The target was a putative enzyme related to lactoylglutathione lyase, from Micrococcaceae.

Target sequence: MKIDQAHVLVNDQDAAKAFYTEVLGFEVETDFASGDFRWLALRAPGPDAGAALVLGRAEGAAVAFQNETRLAGMPAFVLTLTGGHEEFERIRARGAEVISEPQQQEYGGTDALINDTVGNIICLHQD

Starting antibody Fv, numbered sequentially along each chain: VH: EVQLVQSGAEVKKPGESLKISCKGSGYTFTDYAIGWVRQMPGKGLEWMGYIIPLVSVSRYSEKFKVQVTISADKSISTAYLQWSSLKASDTAMYYCARVQPLTQGGGSLYVWGQGTLVTVSS VL: DIVMTQTPLSLSVTPGQPASISCRSSQSLLLPYMLTQLHWYLQKPGQSPQLLIYEVSNRFSGVPDRFSGSGSGTDFTLKISRVEAEDVGVYYCMQSLFLRGTFGQGTKVEIK

Predicted complex (target, then binder):
Amino acid sequence: MKIDQAHVLVNDQDAAKAFYTEVLGFEVETDFASGDFRWLALRAPGPDAGAALVLGRAEGAAVAFQNETRLAGMPAFVLTLTGGHEEFERIRARGAEVISEPQQQEYGGTDALINDTVGNIICLHQD
Amino acid sequence: EVQLVQSGAEVKKPGESLKISCKGSGYTFTDYAIGWVRQMPGKGLEWMGYIIPLVSVSRYSEKFKVQVTISADKSISTAYLQWSSLKASDTAMYYCARVQPLTQGGGSLYVWGQGTLVTVSS
Amino acid sequence: DIVMTQTPLSLSVTPGQPASISCRSSQSLLLPYMLTQLHWYLQKPGQSPQLLIYEVSNRFSGVPDRFSGSGSGTDFTLKISRVEAEDVGVYYCMQSLFLRGTFGQGTKVEIK
Repeated sequence: MKIDQAHVLVNDQDAAKAFYTEVLGFEVETDFASGDFRWLALRAPGPDAGAALVLGRAEGAAVAFQNETRLAGMPAFVLTLTGGHEEFERIRARGAEVISEPQQQEYGGTDALINDTVGNIICLHQD
Repeated sequence: EVQLVQSGAEVKKPGESLKISCKGSGYTFTDYAIGWVRQMPGKGLEWMGYIIPLVSVSRYSEKFKVQVTISADKSISTAYLQWSSLKASDTAMYYCARVQPLTQGGGSLYVWGQGTLVTVSS
Repeated sequence: DIVMTQTPLSLSVTPGQPASISCRSSQSLLLPYMLTQLHWYLQKPGQSPQLLIYEVSNRFSGVPDRFSGSGSGTDFTLKISRVEAEDVGVYYCMQSLFLRGTFGQGTKVEIK
């Protein structure tokens, strides 16, 4: 079995679409709107993309959850950069705010943390 | 200038209620959590819990879970620590502190209030 | 709750000599994809605590380079390369995982 789709809370779907496509290089899978509802699904490029991310607007109790998890330093999700350190530097050059620089980890690999500007921390992992 | 200013010292008797305050200034109050720390006379620091004023969520360490109430009024940039019935063992210094965002030492406490001394005696 | 254990609880140091304080957690503070939230504070006599080191080894702004932090997992150390008179006070380690912080007991540093 594999995960085909997962949901991520964002505080602004327009800003999220811009960041995820322009800075992270994600591709739009679905962008559907009906009234105040919007289904925004994005996927990393290439054949090893993995699950789509549905970027849902945080409302009600979800706002509290997003804020508490962000303040606790919990990444919303982890991206493995198949392009390694060069891919990390391209992401930074496109304007990503780096919270923590790439550092070798005792559990293996090299991790950095970035701000997605829409309420989340993202871990950028290199094998 | 970023500051946390606490209400003044209190002298109380067992069984009385008390609400002490912590007012933030020089920053956007709703962008940060506020933590509370107890220091009993001659003892070390103890984390009591925190509030996220933006969304009115309070969490407590297990030791303090039913002993105090942590709240905030974001319209006046103020957090509160409150007892419904004080005990002599509540005699301590109480600090508030602003919880730093991940970009500035996530979970660390850089900005501290000056402390509020609470004395509970008969 | 994660218990933080400091050793020693008291230090008497000749000015200009080094000092070392150990902090041990009851559970590993290393969680994959998260920063290690281990911090050090100094409380000088009659003052509020002040942040010295955040996230194991990062000196807070204005903290002299004679202070250094190290460690991982369950074992952490604060070192003062040359103790000065202004360094007197009680030193605390603190973990803050999931905003469920706990402090060590404190280490009192005195000049002899």

All structures and binding effects described here were predicted by computation, and none was measured.

## Design 1: VH 52 and VL 31

VH I52F/VL L31F was inferior by the score to its parent, the starting Fv. In the parent, VH I52 in CDR-H2 lay against E68 and L71 on a target helix, while VL L31 in CDR-L1 only grazed target Y107. The mutant could not be placed reliably on the target. A phenyl ring may have crowded the helix, but the two mutations were not separated.

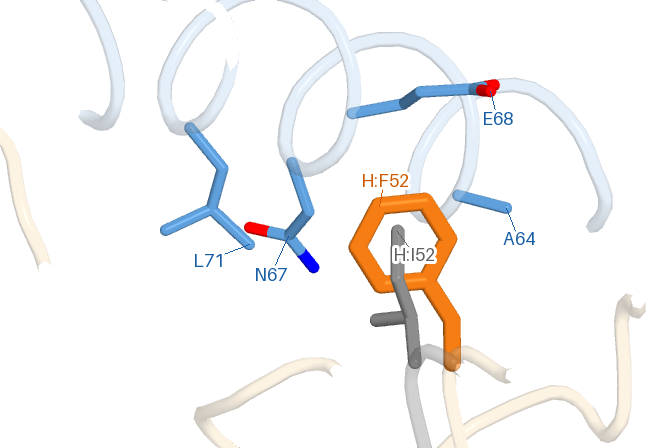
VH I52F beside target A64, N67, E68 and L71, with the old side chain gray, the new one orange and the target residues blue. Here and below, any dashes link polar atoms that lie close in one sampled model; the text follows the consensus of the predictions, so the two can differ.

## Design 2: VH 55 and 59

VH V55L/R59K was expected to reduce affinity sharply. Both CDR-H2 positions had faced the same helix: VH V55 rested on target A64, and VH R59 lay along target E68 and formed a salt bridge with it. The mutant gave no dependable binding geometry. Since hydrophobicity and charge were conserved, side-chain shape was a plausible cause.

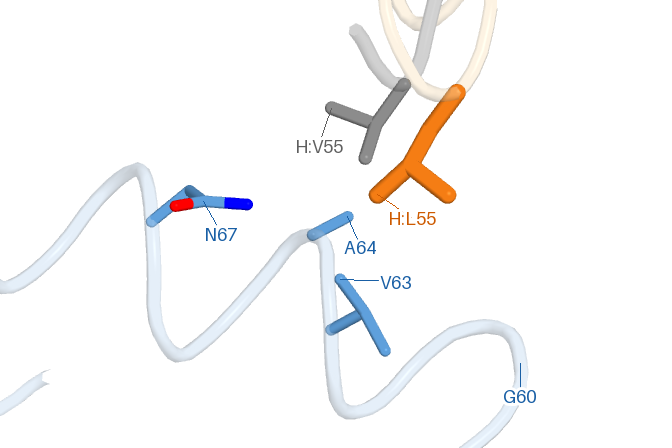
VH V55L with target G60, V63, A64 and N67.

## Design 3: VL 33 and 99

By the score, VL Y33S/L99P was inferior to the parent. VL Y33 in CDR-L1 had sat against the target strand residues V78, D111, C123 and H125, with a backbone hydrogen bond to target Y107. VL L99 in CDR-L3 had covered target L71 and A72. The new complex was too uncertain to interpret, although serine would offer far less surface than a ring, and proline might distort CDR-L3.

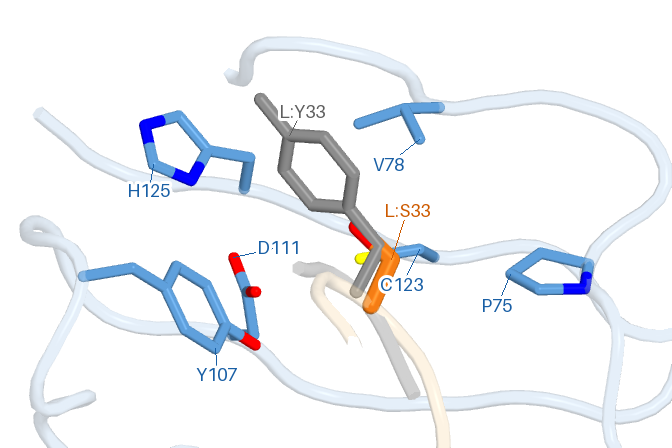
VL Y33S among target V78, Y107, D111, C123 and H125.

## Design 4: VL 33

VL Y33H was expected to enhance affinity, and this design became the parent. Histidine retained the packing against target V78, C123 and H125 and the backbone hydrogen bond to Y107. Where tyrosine had simply rested against target D111, histidine formed a hydrogen bond. The smaller imidazole probably suited this partly polar site by keeping a flat ring while offering the carboxylate a partner.

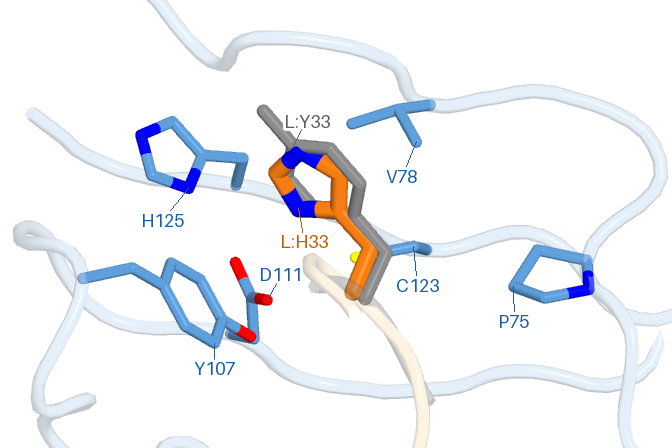
VL Y33H among target V78, Y107, D111, C123 and H125.

## Design 5: VH 106 and VL 35

VH G106A/VL L35K was superior by the score, and both mutations were carried forward. VL K35 in CDR-L1 preserved leucine's contact with target L113 and added a hydrogen bond to target S100, consistent with lysine's long hydrocarbon stem and polar tip. In CDR-H3, VH A106 brushed target G73, whereas glycine had made no persistent contact. The lysine offered the more visible explanation, but alanine could also have steadied its loop.

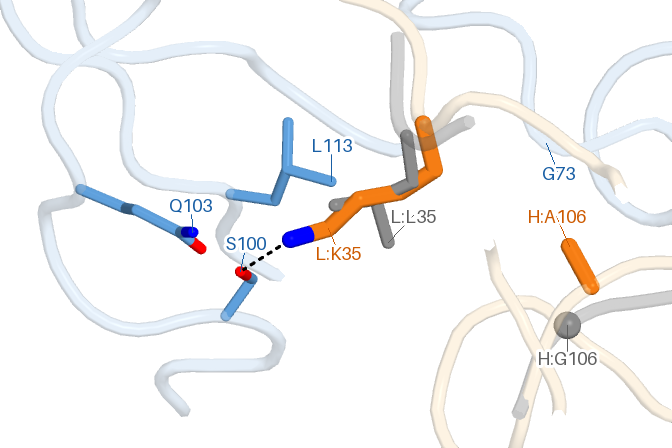
VL L35K and VH G106A with target G73, S100, Q103 and L113.

## Design 6: VH 54 and VL 98

The pair VH L54M/VL F98G was expected to reduce affinity. At VH 54 in CDR-H2, leucine and methionine alike only skimmed target N67. The larger change was in CDR-L3, where VL F98 had leaned on target M74 and glycine made only faint contact with A72 and M74. Losing the hydrophobic cover over that methionine was the likelier cost.

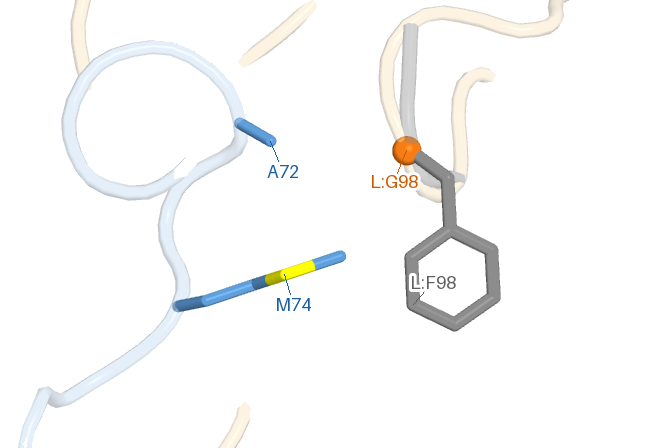
VL F98G beside target A72 and M74.

## Design 7: VL 98 and 99

VL F98I/L99D was far inferior to the parent by the score. These neighbours had covered a nonpolar patch formed by target L71, A72 and M74, and no trustworthy arrangement emerged for the mutant. Aspartate at VL 99 would bring a negative charge onto that patch, near target E68. This seemed unfavorable, although the loss of the VL 98 ring may have contributed.

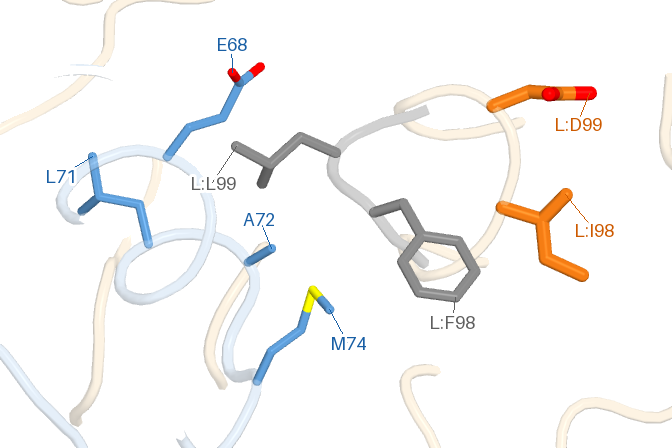
VL F98I/L99D overlaid on the parent's pose, with target E68, L71, A72 and M74.

## Design 8: VH 59 and 102

VH R59K/L102Y left predicted affinity essentially unchanged, so the parent was retained. Lysine maintained the salt bridge to target E68. In CDR-H3, VH L102 had contacted target I99, L113 and I121; tyrosine exchanged L113 for R70 and hydrogen-bonded to N115. Nearby, VH P101 gained contact with target L71, while VH T103 lost target I99. These gains and losses may have cancelled. The tolerance of lysine here also cast suspicion on VH V55L in design 2, though the background differed.

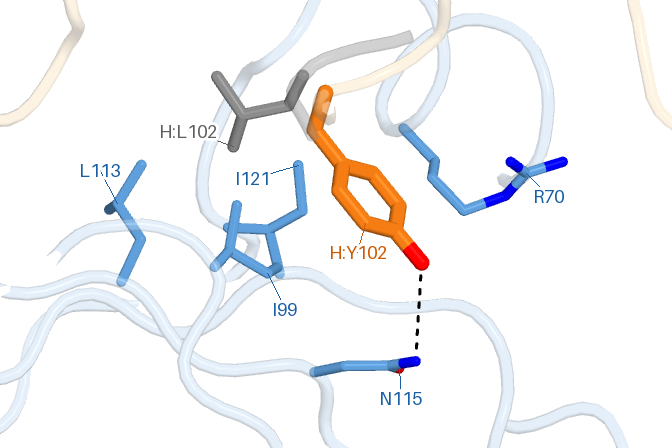
VH L102Y with target R70, I99, L113, N115 and I121.

## Design 9: VL 98

VL F98Y was level with the parent by the score and was not kept. Tyrosine lay against target M74 just as phenylalanine had. The ring apparently did the same job, and the added hydroxyl found no hydrogen-bond partner on the target.

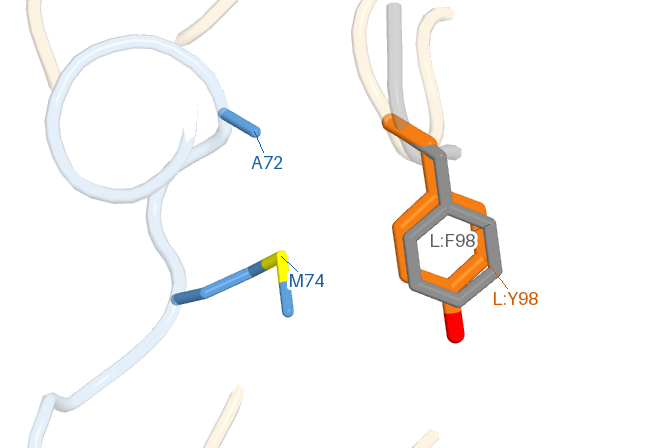
VL F98Y beside target A72 and M74.

## Design 10: VL 32 and 98

Reduced affinity was expected for VL P32N/F98I. Both positions kept their partners, VL N32 against target Y107 and VL I98 against target M74, but VL L30 lost its contact with target E106. Removing proline may have loosened CDR-L1, or the β-branched isoleucine may have fitted the methionine less well. This pair could not distinguish those explanations.

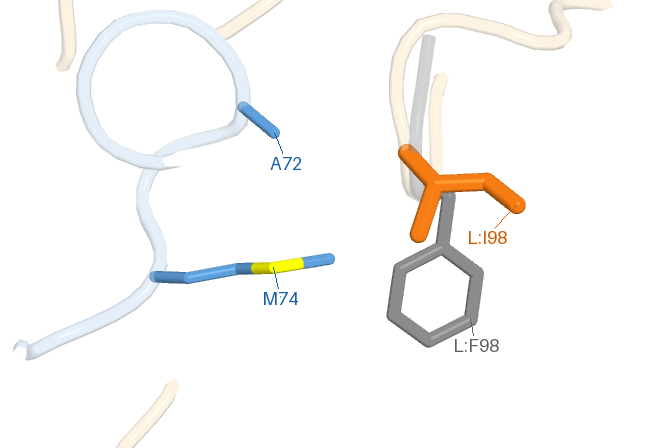
VL F98I beside target A72 and M74.

## Design 11: VH 101 and VL 99

VH P101T/VL L99K was expected to reduce affinity greatly. In the parent, VH P101 had no lasting target contact, while VL L99 sat on target L71 and A72. The mutant's position on the target was unresolved. As in design 7, a charged residue had replaced this leucine, suggesting that the patch accepted neither sign of charge. A change in CDR-H3 shape from losing proline also remained possible.

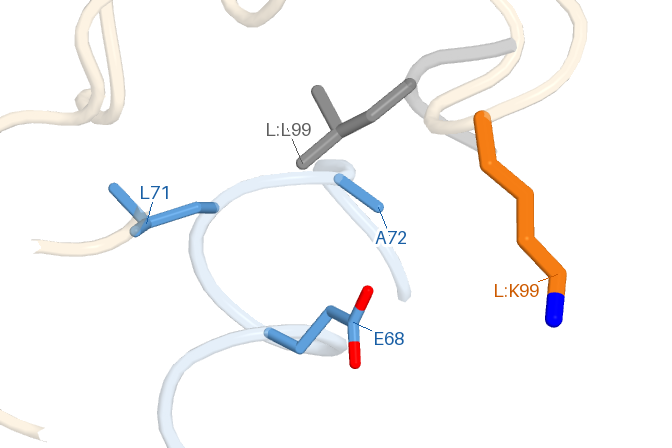
VL L99K overlaid on the parent's pose, with target E68, L71 and A72.

## Design 12: VH 100 and 103

VH Q100G/T103S was far superior by the score and became the new parent. Both CDR-H3 positions actually touched the target less: glycine gave up glutamine's marginal contact with target L71, and serine only grazed target I99, where threonine had packed. Elsewhere in the loop, VH L102 traded target L113 for L71, and VH A106 settled against target A72. The smaller side chains may have let the loop seat closer to the helix, but the direct contacts did not explain so large a gain, and neither mutation was tested alone.

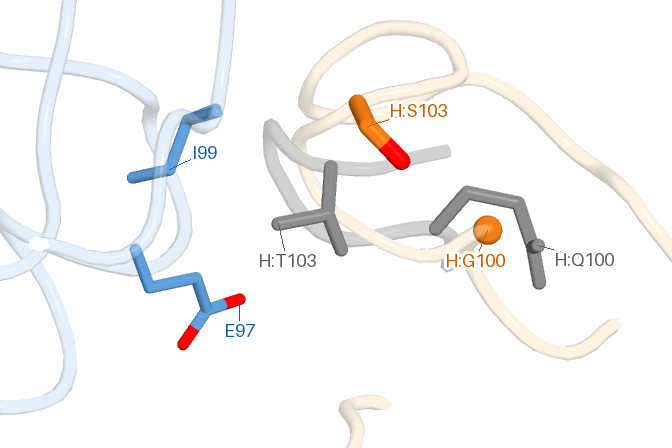
VH Q100G/T103S with target E97 and I99.

## Design 13: VH 54 and VL 99

Compared with the parent, VH L54H/VL L99I was inferior by the score. VH 54 still only skimmed target N67, and VL I99 still covered target L71 and A72. Around them, VH A33 and Y50 gained contact with target L71, and VH V55 with target N67. However, VH Y50 lost its hydrogen bond to target E68, and VH L102 lost target L71 and I99. The interface appeared to have shifted into a less favorable fit.

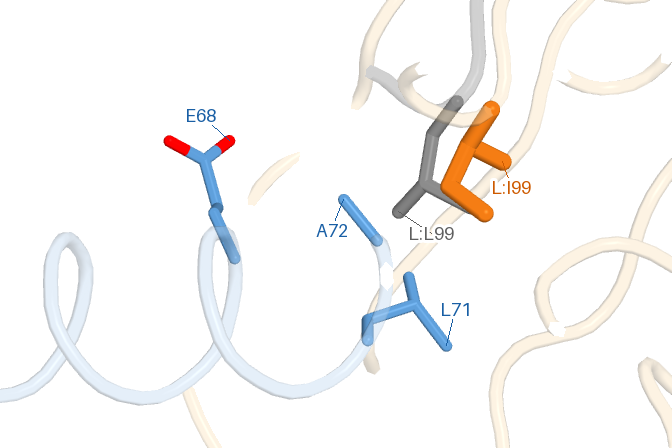
VL L99I with target E68, L71 and A72.

## Design 14: VL 31 and 98

No appreciable change in affinity was expected from VL L31F/F98L, and the parent stayed. VL F31 lightly touched target Y107, where leucine had no consistent contact, and VL L98 maintained the packing on target M74. VH L102 lost target I99, and VL Q37 lost its hydrogen bond to the backbone of target A72, without evident net cost. An aromatic ring therefore did not seem essential at VL 98.

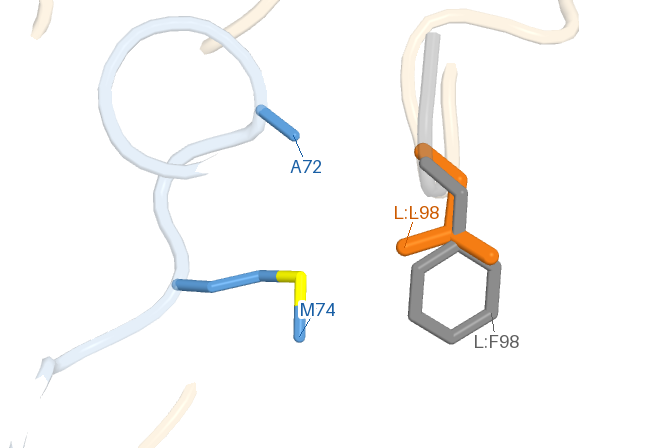
VL F98L beside target A72 and M74.

## Design 15: VH 103

VH S103I was expected to reduce affinity and was not carried forward. Isoleucine made fuller contact with target I99 than serine had. Yet VH L102 came away from target L71, VH A106 left target A72, and VL Q37 lost its hydrogen bond to that alanine's backbone. Added bulk here probably drew CDR-H3 away from the helix, undoing contacts gained in design 12.

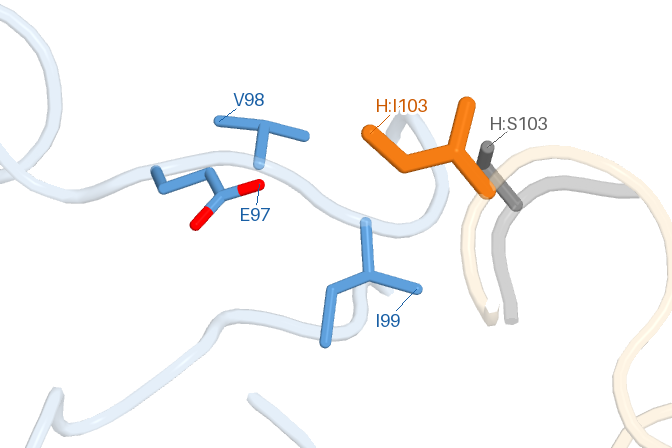
VH S103I with target E97, V98 and I99.

## The final design and the target's preferences

Design 12 was the best overall and was far superior to the starting Fv by the score. It carried VH Q100G/T103S/G106A and VL Y33H/L35K, and its interface was predicted with confidence.

Final sequence: VH: EVQLVQSGAEVKKPGESLKISCKGSGYTFTDYAIGWVRQMPGKGLEWMGYIIPLVSVSRYSEKFKVQVTISADKSISTAYLQWSSLKASDTAMYYCARVGPLSQGAGSLYVWGQGTLVTVSS VL: DIVMTQTPLSLSVTPGQPASISCRSSQSLLLPHMKTQLHWYLQKPGQSPQLLIYEVSNRFSGVPDRFSGSGSGTDFTLKISRVEAEDVGVYYCMQSLFLRGTFGQGTKVEIK

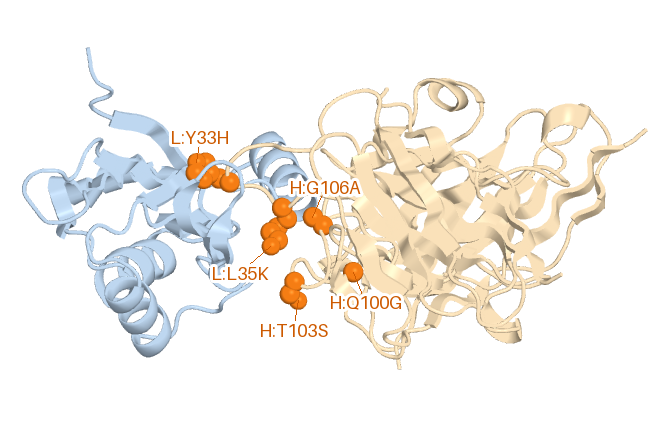
The whole final complex, with the target pale blue, the binder pale orange and the side chains that differ from the start as orange spheres.

The predictions favored nonpolar cover over the target helix and its adjoining loop. VH V55 lay on target V63 and A64, VH I52 on E68 and L71, VL L99 on L71 and A72, and VL F98 on M74. Leucine was preferred at VL 99, although every replacement there came with another mutation. VL 98 accepted tyrosine and, in a pair, leucine. Polar contacts accompanied this packing: VH Y50 and a positive charge at VH 59 engaged target E68, and VL Q37 bonded to the backbone of target A72.

Across the target strands and nearby loops, the favored side chains combined packing with hydrogen bonding. VL H33 reached target D111, and VL K35 lay on target L113 while bonding to S100 and Q103. Beside them, VL L30 and P32 rested on target Y107. In CDR-H3, the predictions favored small residues at VH 100, 103 and 106 around a large hydrophobic one at VH 102, which spanned target L71, I99 and I121.

The clearest thing to avoid was the bulk of isoleucine at VH 103. With the caution due to paired mutations, the predictions also disfavored charge, proline or isoleucine at VL 99, glycine or isoleucine at VL 98, serine at VL 33, asparagine at VL 32, and larger side chains at VH 52 and 55.